# Shaping an antibody interface against CyaY

The target was CyaY from Myxococcota, a frataxin-family protein involved in iron-sulfur cluster assembly. Its site spanned a face of β-strands, the adjoining loops and nearby helical segments.

Target sequence: MERGRFAKLSSKALEHIDDWLGDLEHEDLDVDLAGDVLTLSFSDGGRFIINAHSAAGQIWMAANKDAWHFDYDEATDRWVASKNGDELMATVARTVGARLGQTITP

The binder was an antibody Fv, with heavy-chain (HC) and light-chain (LC) variable domains.

Starting design: VH: QVQLVQSGSELKKPGASVKVSCKASGYLALLAPMNWVRQAPGQGLEWMGWIDIDEGKPTYAQGFTGRFVFSLDTSVSTAYLQISSLKAEDTAVYYCAREDIGNIDPDYDDLYSIVWGQGTTVTVSS VL: DIQMTQSPSTLSASVGDRVTITCRASQSVYNDLAWYQQKPGKAPKLLIYKASTLQSGVPSRFSGSGSGTEFTLTISSLQPDDFATYYCQQLVSVPLTFGQGTKLEIK

Backbone model:
């Protein structure tokens, strides 16, 4: 994928997650987007990291002891991890929801 | 933090093979691809390529698509560089390096780094 | 492939001097540029990433600036410990090319 297109698509995804989780206004979650790195900080001291990696052409996510490398799927307009088929928005919803003890939907 | 520990220096004759190991330890050892970098005596740094963690798929820079093979053993968090049919011109220090993307421990301020192994000197002489 | 060109190749300066090293890319690397310091017999050490962000533990006399195709590393007041070779590296696309290096010699 061309660098400019990757930057546009990945920035859109990170900004969407930032807006979505920020709108929760959950007292146990702080969301900070700085450049191409989105940091989710939990009141128990844990953090999730989601960042755009231009050289790999991927969005990377680290949560708990897991990691995902999402590729953009043009056909579905989604970010999908090749190793297991996990989709970015669903993965964020599942992992954040589990951490907060509540169901979260995109 | 991620630490990279490489195998010891090697003295080889032309035509032999060498396999350099790079063991990753610490948090996120399996997240970022492992890079290999060459530095010939008195020369600059040269990116050789990297190997991805998920599928173990190597990417080689031009000039390293022949006798150089990257591999990975995820069970021991170790990357390997194998050089076959060694030539005198392969005499160099070989580094592994990788990004440390983030630290999910709240007590640390440094969310990004690039971690280097200590280097492995390969000397090829008659 | 993106070529990275550093200048000067060698620089002599005195303790206390302000020193600048430049790195030029053959095409835009945006802000995806790192600066390294390497001392003889040692692995490179990251100084600056994303063109201008100072790595933790690096003295504040080091700074980076630039975007696109032109970048500078500045040492505001040179110290004896700063004798080393400095490299830039673009991190925007494979191959992740380095500049050829700048050797900084203290007078």
């Amino acid at each position: 994928m061309e660098r400019g297109r990757f930057a546009k698509l990945s920035s859109k995804a990170l900004e969407h997650i930032d807006d979505w989780l920020g709108d929760l206004e959950h007292e146990d979650l702080d969301v900070d987007l700085a450049g191409d790195v989105l940091t989710l900080s939990f009141s128990d001291g844990g953090r999730f990291i989601i960042n755009a990696h231009s050289a790999a052409g991927q969005i990377w996510m680290a949560a708990n002891k897991d990691a995902w490398h999402f590729d953009y799927d043009e056909a579905t307009d989604r970010w999908v991890a090749s190793k297991n088929g996990d989709e970015l928005m669903a993965t964020v919803a599942r992992t954040v929801g589990a951490r907060l003890g509540q169901t979260i939907t995109p | 933090q991620v630490q990279l520990v490489q195998s010891g220096s090697e003295l080889k004759k032309p035509g032999a093979s060498v396999k350099v190991s790079c063991k990753a330890s610490g948090y996120l050892a399996l997240l970022a691809p492992m890079n290999w970098v060459r530095q010939a005596p008195g020369q600059g740094l040269e990116w050789m390529g990297w190997i991805d963690i998920d599928e173990g798929k190597p990417t080689y820079a031009q000039g390293f698509t022949g006798r150089f093979v990257f591999s990975l053993d995820t069970s021991v968090s170790t990357a390997y560089l194998q050089i076959s049919s060694l030539k005198a011109e392969d005499t160099a220090v070989y580094y592994c390096a990788r990004e440390d993307i983030g630290n999910i421990d709240p007590d640390y301020d440094d969310l990004y780094s690039i971690v280097w192994g200590q280097g492995t000197t390969v000397t090829v002489s008659s | 492939d993106i070529q990275m060109t550093q200048s000067p190749s060698t620089l002599s300066a005195s303790v206390g001097d302000r020193v600048t090293i430049t790195c030029r890319a053959s095409q835009s690397v945006y802000n995806d540029l790192a600066w390294y310091q390497q001392k003889p017999g040692k692995a490179p050490k990251l100084l600056i990433y994303k063109a201008s962000t100072l790595q933790s533990g690096v003295p504040s006399r080091f700074s980076g600036s630039g975007s696109g195709t032109e970048f500078t590393l500045t040492i505001s007041s040179l110290q004896p410990d700063d004798f080393a070779t400095y490299y830039c590296q673009q991190l925007v696309s494979v191959p992740l090319t380095f500049g050829q290096g700048t050797k900084l010699e203290i007078k």

Numbering runs sequentially along each chain, not by an antibody scheme, and residues without an HC or LC label belong to the target. All structures and binding outcomes were computed, not measured. Each design was built on, and compared with, the current lead, the highest-ranking design up to that point.

## Heavy-chain CDR3

The first design changed HC isoleucine 104 to threonine. The isoleucine had rested against Arg47 and Asn64. Predicted affinity increased, and this design became the current lead. Threonine kept the Arg47 contact, reached Ala62 and hydrogen-bonded to the Asn64 backbone. A branched side chain bearing a hydroxyl probably suited this partly polar spot better than pure hydrocarbon.

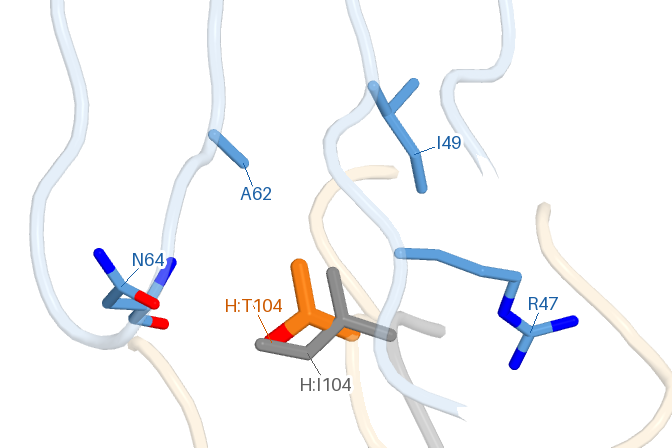
HC isoleucine 104 to threonine, with the old side chain in gray, the new one in orange, and target residues Arg47, Ile49, Ala62 and Asn64 in blue. Only one of the repeated predictions is pictured each time, with dashes for its possible hydrogen bonds; the text goes by what most predictions agree on, which may be fewer bonds.

Next came HC glutamate 99 to methionine, at a residue that had touched and hydrogen-bonded to His53. The design ranked far lower and was dropped. Methionine found no lasting partner, and the binder shifted, gaining contacts elsewhere but losing others with Trp60, Asn64 and His69. The carboxylate may have helped position this version of the binder.

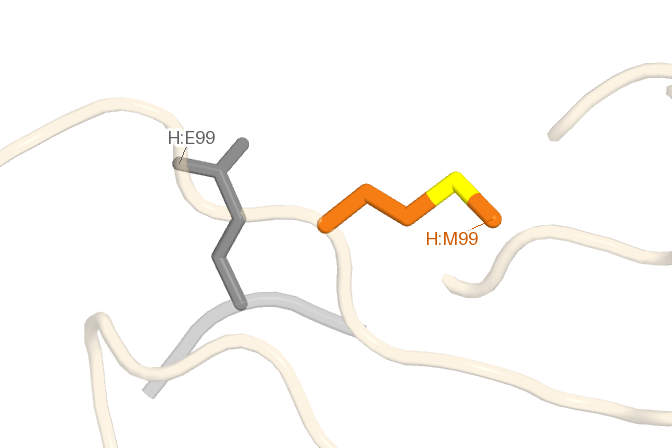
HC glutamate 99 to methionine, with the old binder overlaid on the new pose and no target residue near enough to draw.

## Heavy-chain CDR2 and the light-chain loops

HC glutamate 55, which only grazed Ser82, was changed to aspartate. Predicted affinity decreased, so glutamate stayed. The shorter side chain made no persistent contact. HC Leu31 gained contacts with Trp60 and Met61, while HC Tyr27 lost its hydrogen bond to the Asn64 backbone, but these changes did not clearly explain the decline.

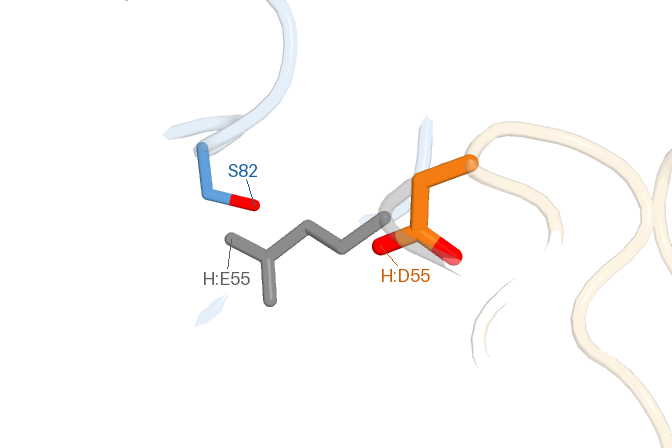
HC glutamate 55 to aspartate, shown with Ser82.

One design combined LC aspartate 32 to glutamate with LC proline 95 to histidine. The aspartate had formed a salt bridge with Arg3 and a hydrogen bond with Ser54, despite lying near the like-charged Asp36. The proline had no regular target contact. The pair ranked far lower and was discarded. LC Glu32 lost both favorable interactions yet remained near Asp36, and LC His95 engaged nothing. Unrelieved repulsion was a plausible cause, though removing the proline could also have disturbed its loop.

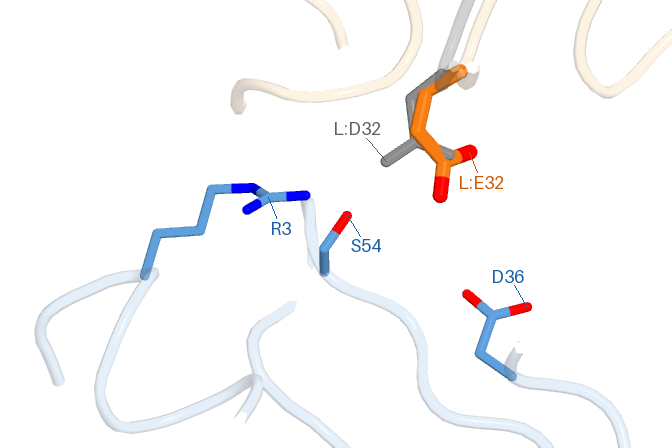
LC aspartate 32 to glutamate, shown with Arg3, Asp36 and Ser54.

HC aspartate 54 to serine altered a residue that lay against His69 and hydrogen-bonded to it. A large decrease in predicted affinity followed, and the lead stood. Serine still bonded to His69, and its backbone bonded to Lys83, but the packing against His69 disappeared, as did the HC Tyr27 bond to Asn64. A hydrogen bond to His69 was apparently not enough.

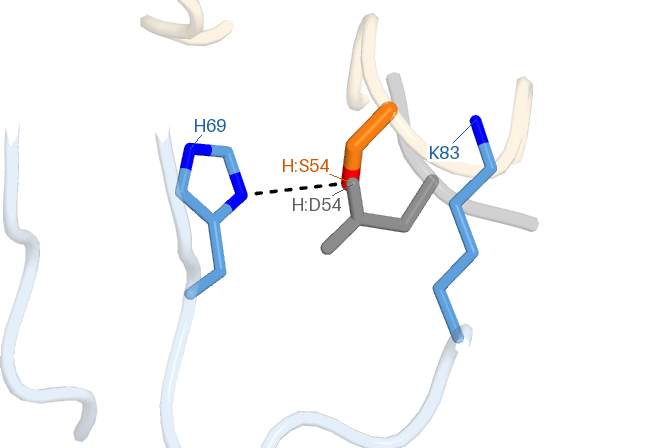
HC aspartate 54 to serine, shown with His69 and Lys83.

## The CDR1 loops

HC proline 33, which sat against Trp60, was mutated to tryptophan. This design ranked lower and was set aside. The large ring touched His53 and Ala56 as well as Trp60, but its neighbors rearranged. HC Leu30 and Leu31 gained contacts, while HC Leu31 lost Ala67 and His69, and HC Tyr27 lost Asn64. The extra bulk probably displaced the loop.

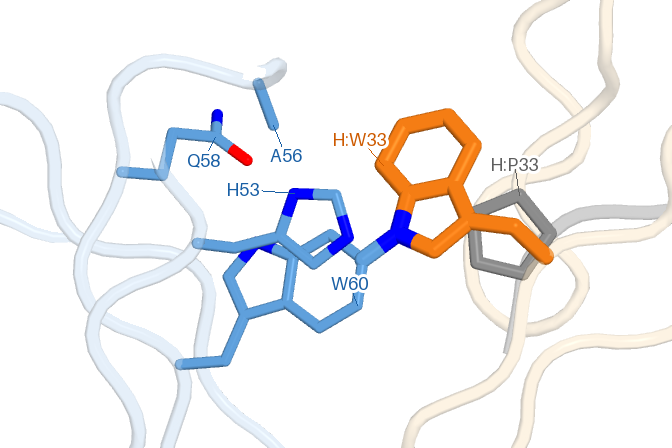
HC proline 33 to tryptophan, with the old binder overlaid on the new pose, shown with His53, Ala56, Gln58 and Trp60.

LC tyrosine 30 to aspartate replaced a ring that had leaned on Arg3. Predicted affinity increased, making this the current lead. LC Asp30 took over the Arg3 salt bridge from LC Asp32, and the LC Ser28 backbone gained a hydrogen bond to Arg3. A small polar residue may have let the arginine settle against the loop more easily.

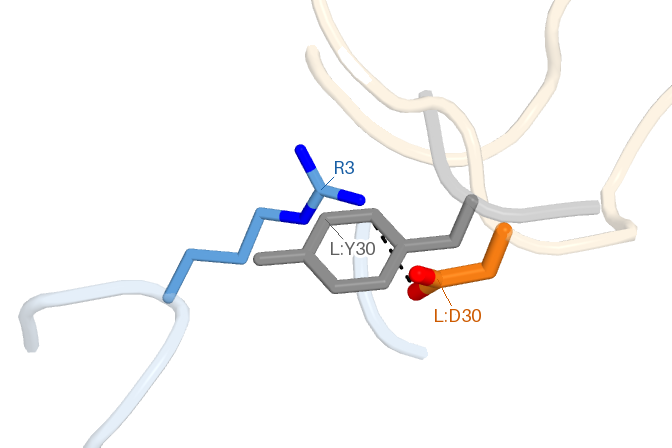
LC tyrosine 30 to aspartate, shown with Arg3.

## Around His69 and Trp60

HC aspartate 54 was then changed to histidine. In the current lead, the aspartate hydrogen-bonded to His69 and touched both His69 and Lys83. The design ranked far lower and was not kept. Histidine preserved the packing but lost the hydrogen bond, suggesting that its ring was poorly placed in this setting.

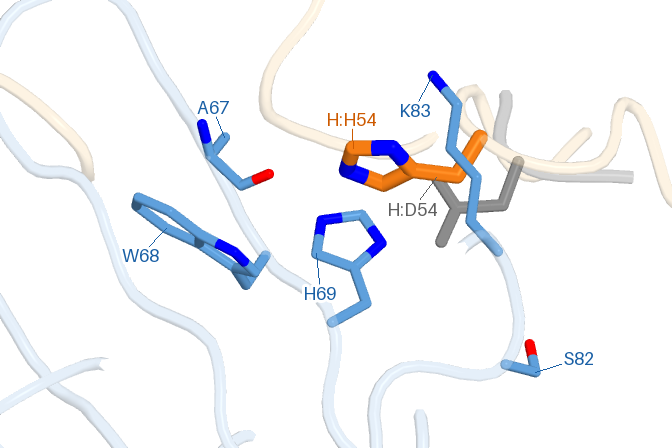
HC aspartate 54 to histidine, shown with Ala67, Trp68, His69, Ser82 and Lys83.

Another design paired HC aspartate 54 to histidine with HC asparagine 103 to serine. The aspartate had the same His69 and Lys83 contacts, while the asparagine only brushed Arg47 and Ile49. Predicted affinity decreased sharply, leaving the lead unchanged. HC His54 bonded to His69 but left Lys83, the HC Ser103 backbone bonded to Arg47, and HC Glu55 bonded to Ser82. These added hydrogen bonds left the decline unexplained.

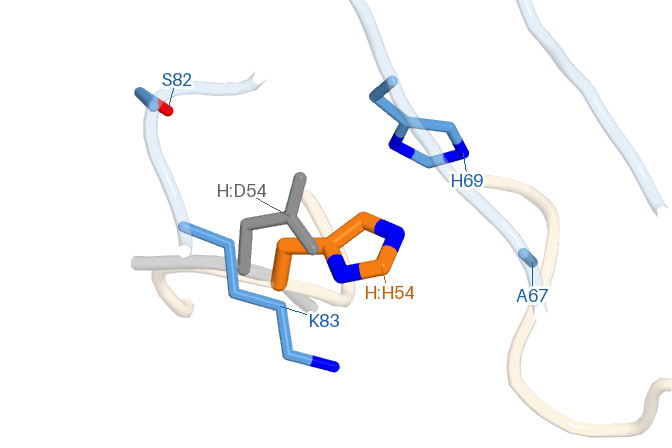
HC aspartate 54 to histidine, shown with Ala67, His69, Ser82 and Lys83.

HC aspartate 54 to histidine was also combined with HC proline 33 to valine. The aspartate had engaged His69 and Lys83, and the proline Trp60. This combination ranked higher, and both mutations entered the current lead. Valine stayed on Trp60, while histidine lay against Ala67 and His69 and hydrogen-bonded to the Ala67 backbone. HC Leu30 reached Lys65 and Asp66, and HC Leu31 reached Trp60. The HC Leu31 bond to His69 and the HC Glu99 contacts with His53 were lost, so those were dispensable here.

Because histidine alone had ranked far lower, valine made the difference in this pairing, perhaps by freeing the backbone without adding much bulk. Valine was never tested alone.

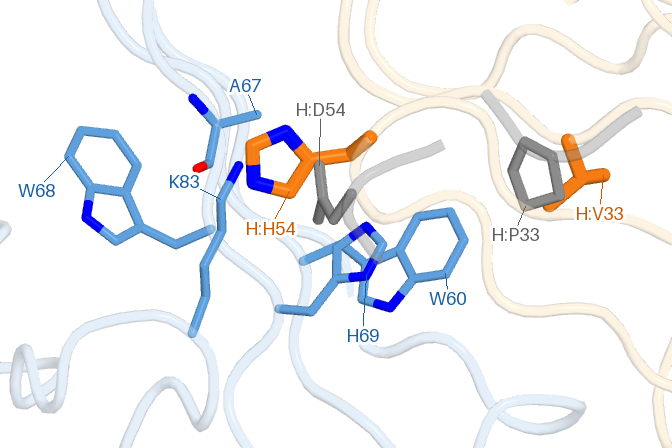
HC aspartate 54 to histidine and HC proline 33 to valine, with the old binder overlaid on the new pose, shown with Trp60, Ala67, Trp68, His69 and Lys83.

## Around Arg3, Ser54 and Arg47

LC lysine 50 to leucine was tested with LC valine 92 to isoleucine. The lysine had formed a salt bridge with Asp36. The valine had touched Arg3, with its backbone hydrogen-bonded to Ser54 and Ala55. Predicted affinity was essentially unchanged, and neither mutation was retained. Leucine made no stable contact, and the LC Asp30 salt bridge also disappeared. Isoleucine kept valine's interactions and added packing on Ser54. Either the salt bridges contributed little or gains offset their loss.

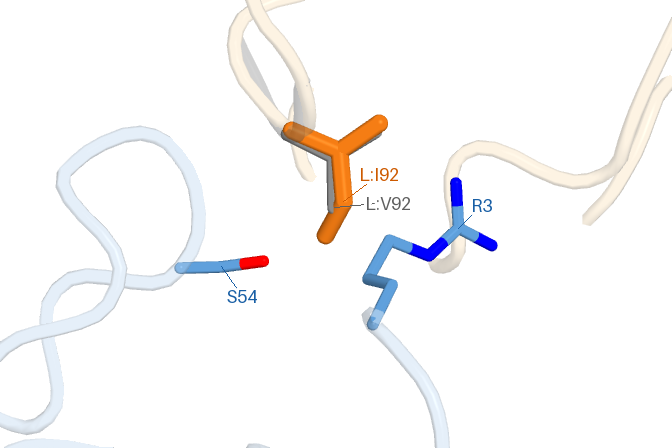
LC valine 92 to isoleucine, shown with Arg3 and Ser54.

HC asparagine 103, now bonded to Arg47 through its backbone, was changed to histidine. The design ranked level with the lead, which stayed. Despite some reshuffling of other contacts, that bond survived, probably because it needed no particular side chain.

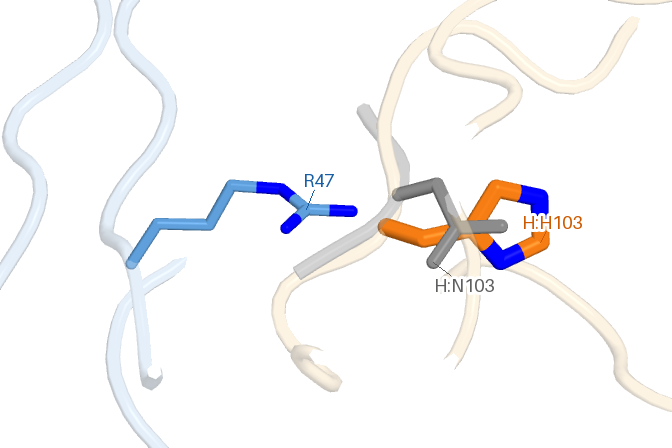
HC asparagine 103 to histidine, shown with Arg47.

LC valine 92 to glycine removed the side chain touching Arg3, at the position whose backbone held Ser54 and Ala55. Predicted affinity held steady, and valine was kept. Glycine preserved both backbone bonds and added one to Arg3, which also engaged LC Val29 and Asp32, while HC His54 lost its packing on His69. The backbone seemed to do most of the work at LC position 92.

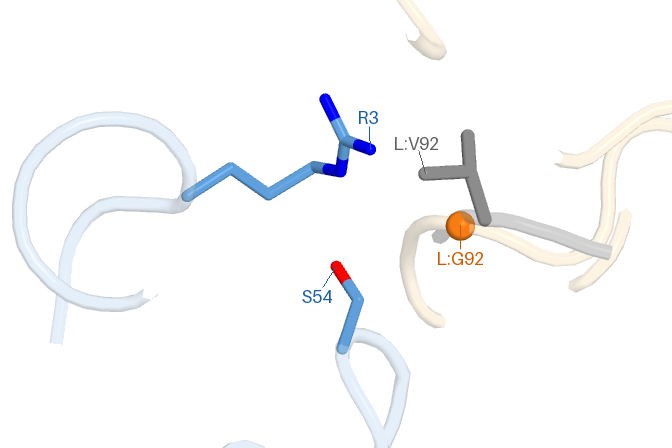
LC valine 92 to glycine, shown with Arg3 and Ser54.

LC valine 94 to isoleucine enlarged a residue that scarcely reached Ala55. The ranking was similar, so the mutation was not adopted. Isoleucine's contact was just as faint, suggesting that the extra carbon had nothing to fill.

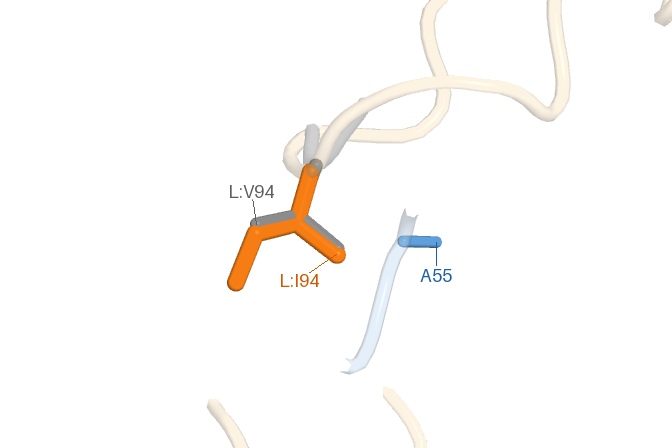
LC valine 94 to isoleucine, shown with Ala55.

LC aspartate 30 to serine removed the charge paired with Arg3. Predicted affinity stayed about the same, and aspartate remained. Serine had no sustained target contact, so the earlier gain here may have owed more to removing tyrosine than to the salt bridge.

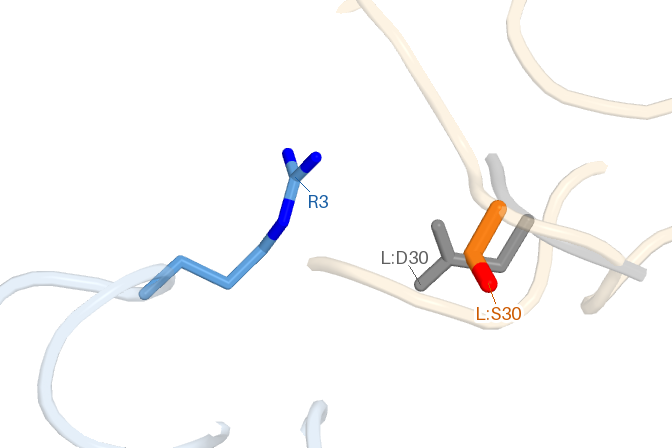
LC aspartate 30 to serine, shown with Arg3.

HC aspartate 109, in marginal contact with Arg47, was changed to serine. This design ranked alongside the lead without replacing it. Serine lost even that faint contact, consistent with a peripheral position.

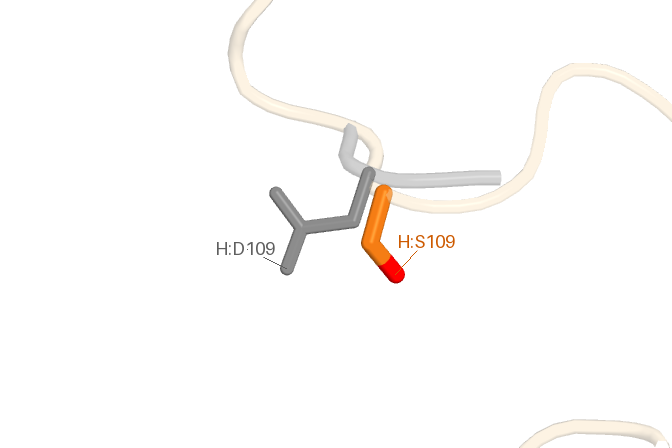
HC aspartate 109 to serine, with no target residue near enough to draw.

## The whole interface

The best design combined HC isoleucine 104 to threonine, LC tyrosine 30 to aspartate, HC proline 33 to valine and HC aspartate 54 to histidine. It ranked far higher than the starting design, with a confidently predicted interface.

Final design: VH: QVQLVQSGSELKKPGASVKVSCKASGYLALLAVMNWVRQAPGQGLEWMGWIDIHEGKPTYAQGFTGRFVFSLDTSVSTAYLQISSLKAEDTAVYYCAREDIGNTDPDYDDLYSIVWGQGTTVTVSS VL: DIQMTQSPSTLSASVGDRVTITCRASQSVDNDLAWYQQKPGKAPKLLIYKASTLQSGVPSRFSGSGSGTEFTLTISSLQPDDFATYYCQQLVSVPLTFGQGTKLEIK

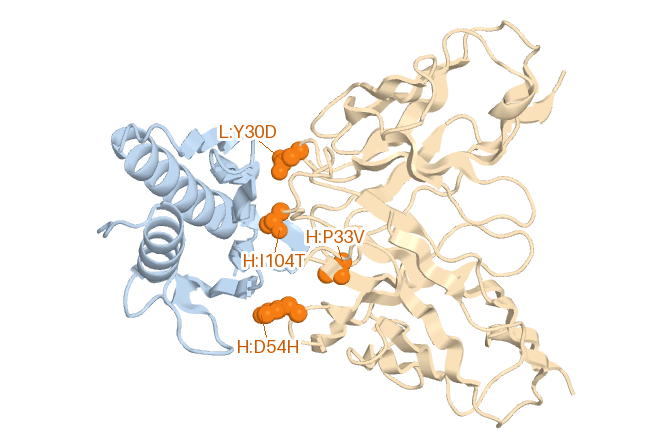
The final complex, with the target in pale blue, the binder in pale orange and the side chains that differ from the start as orange spheres.

The predictions favored aliphatic side chains on the patch around Trp60 and Ala62, supplied by HC Leu30, Leu31, Val33 and Ile101, with HC Trp50 covering His53, Ala55 and Ala56. Near Arg47 they favored a small polar residue, threonine, at HC position 104, amid backbone hydrogen bonds from the same loop. Beside Ala67 and His69, histidine at HC position 54 was favored only together with HC Val33. Near Arg3, a small polar residue at LC position 30 sufficed, while the backbone at LC position 92 held Ser54 and Ala55.

In the settings tested, the predictions disfavored tryptophan at HC position 33, methionine at HC 99, aspartate at HC 55, serine at HC 54, histidine at HC 54 while HC Pro33 remained, and the pairing of LC Glu32 with LC His95. How neighboring loops fitted together appeared to matter more than any single added hydrogen bond or salt bridge.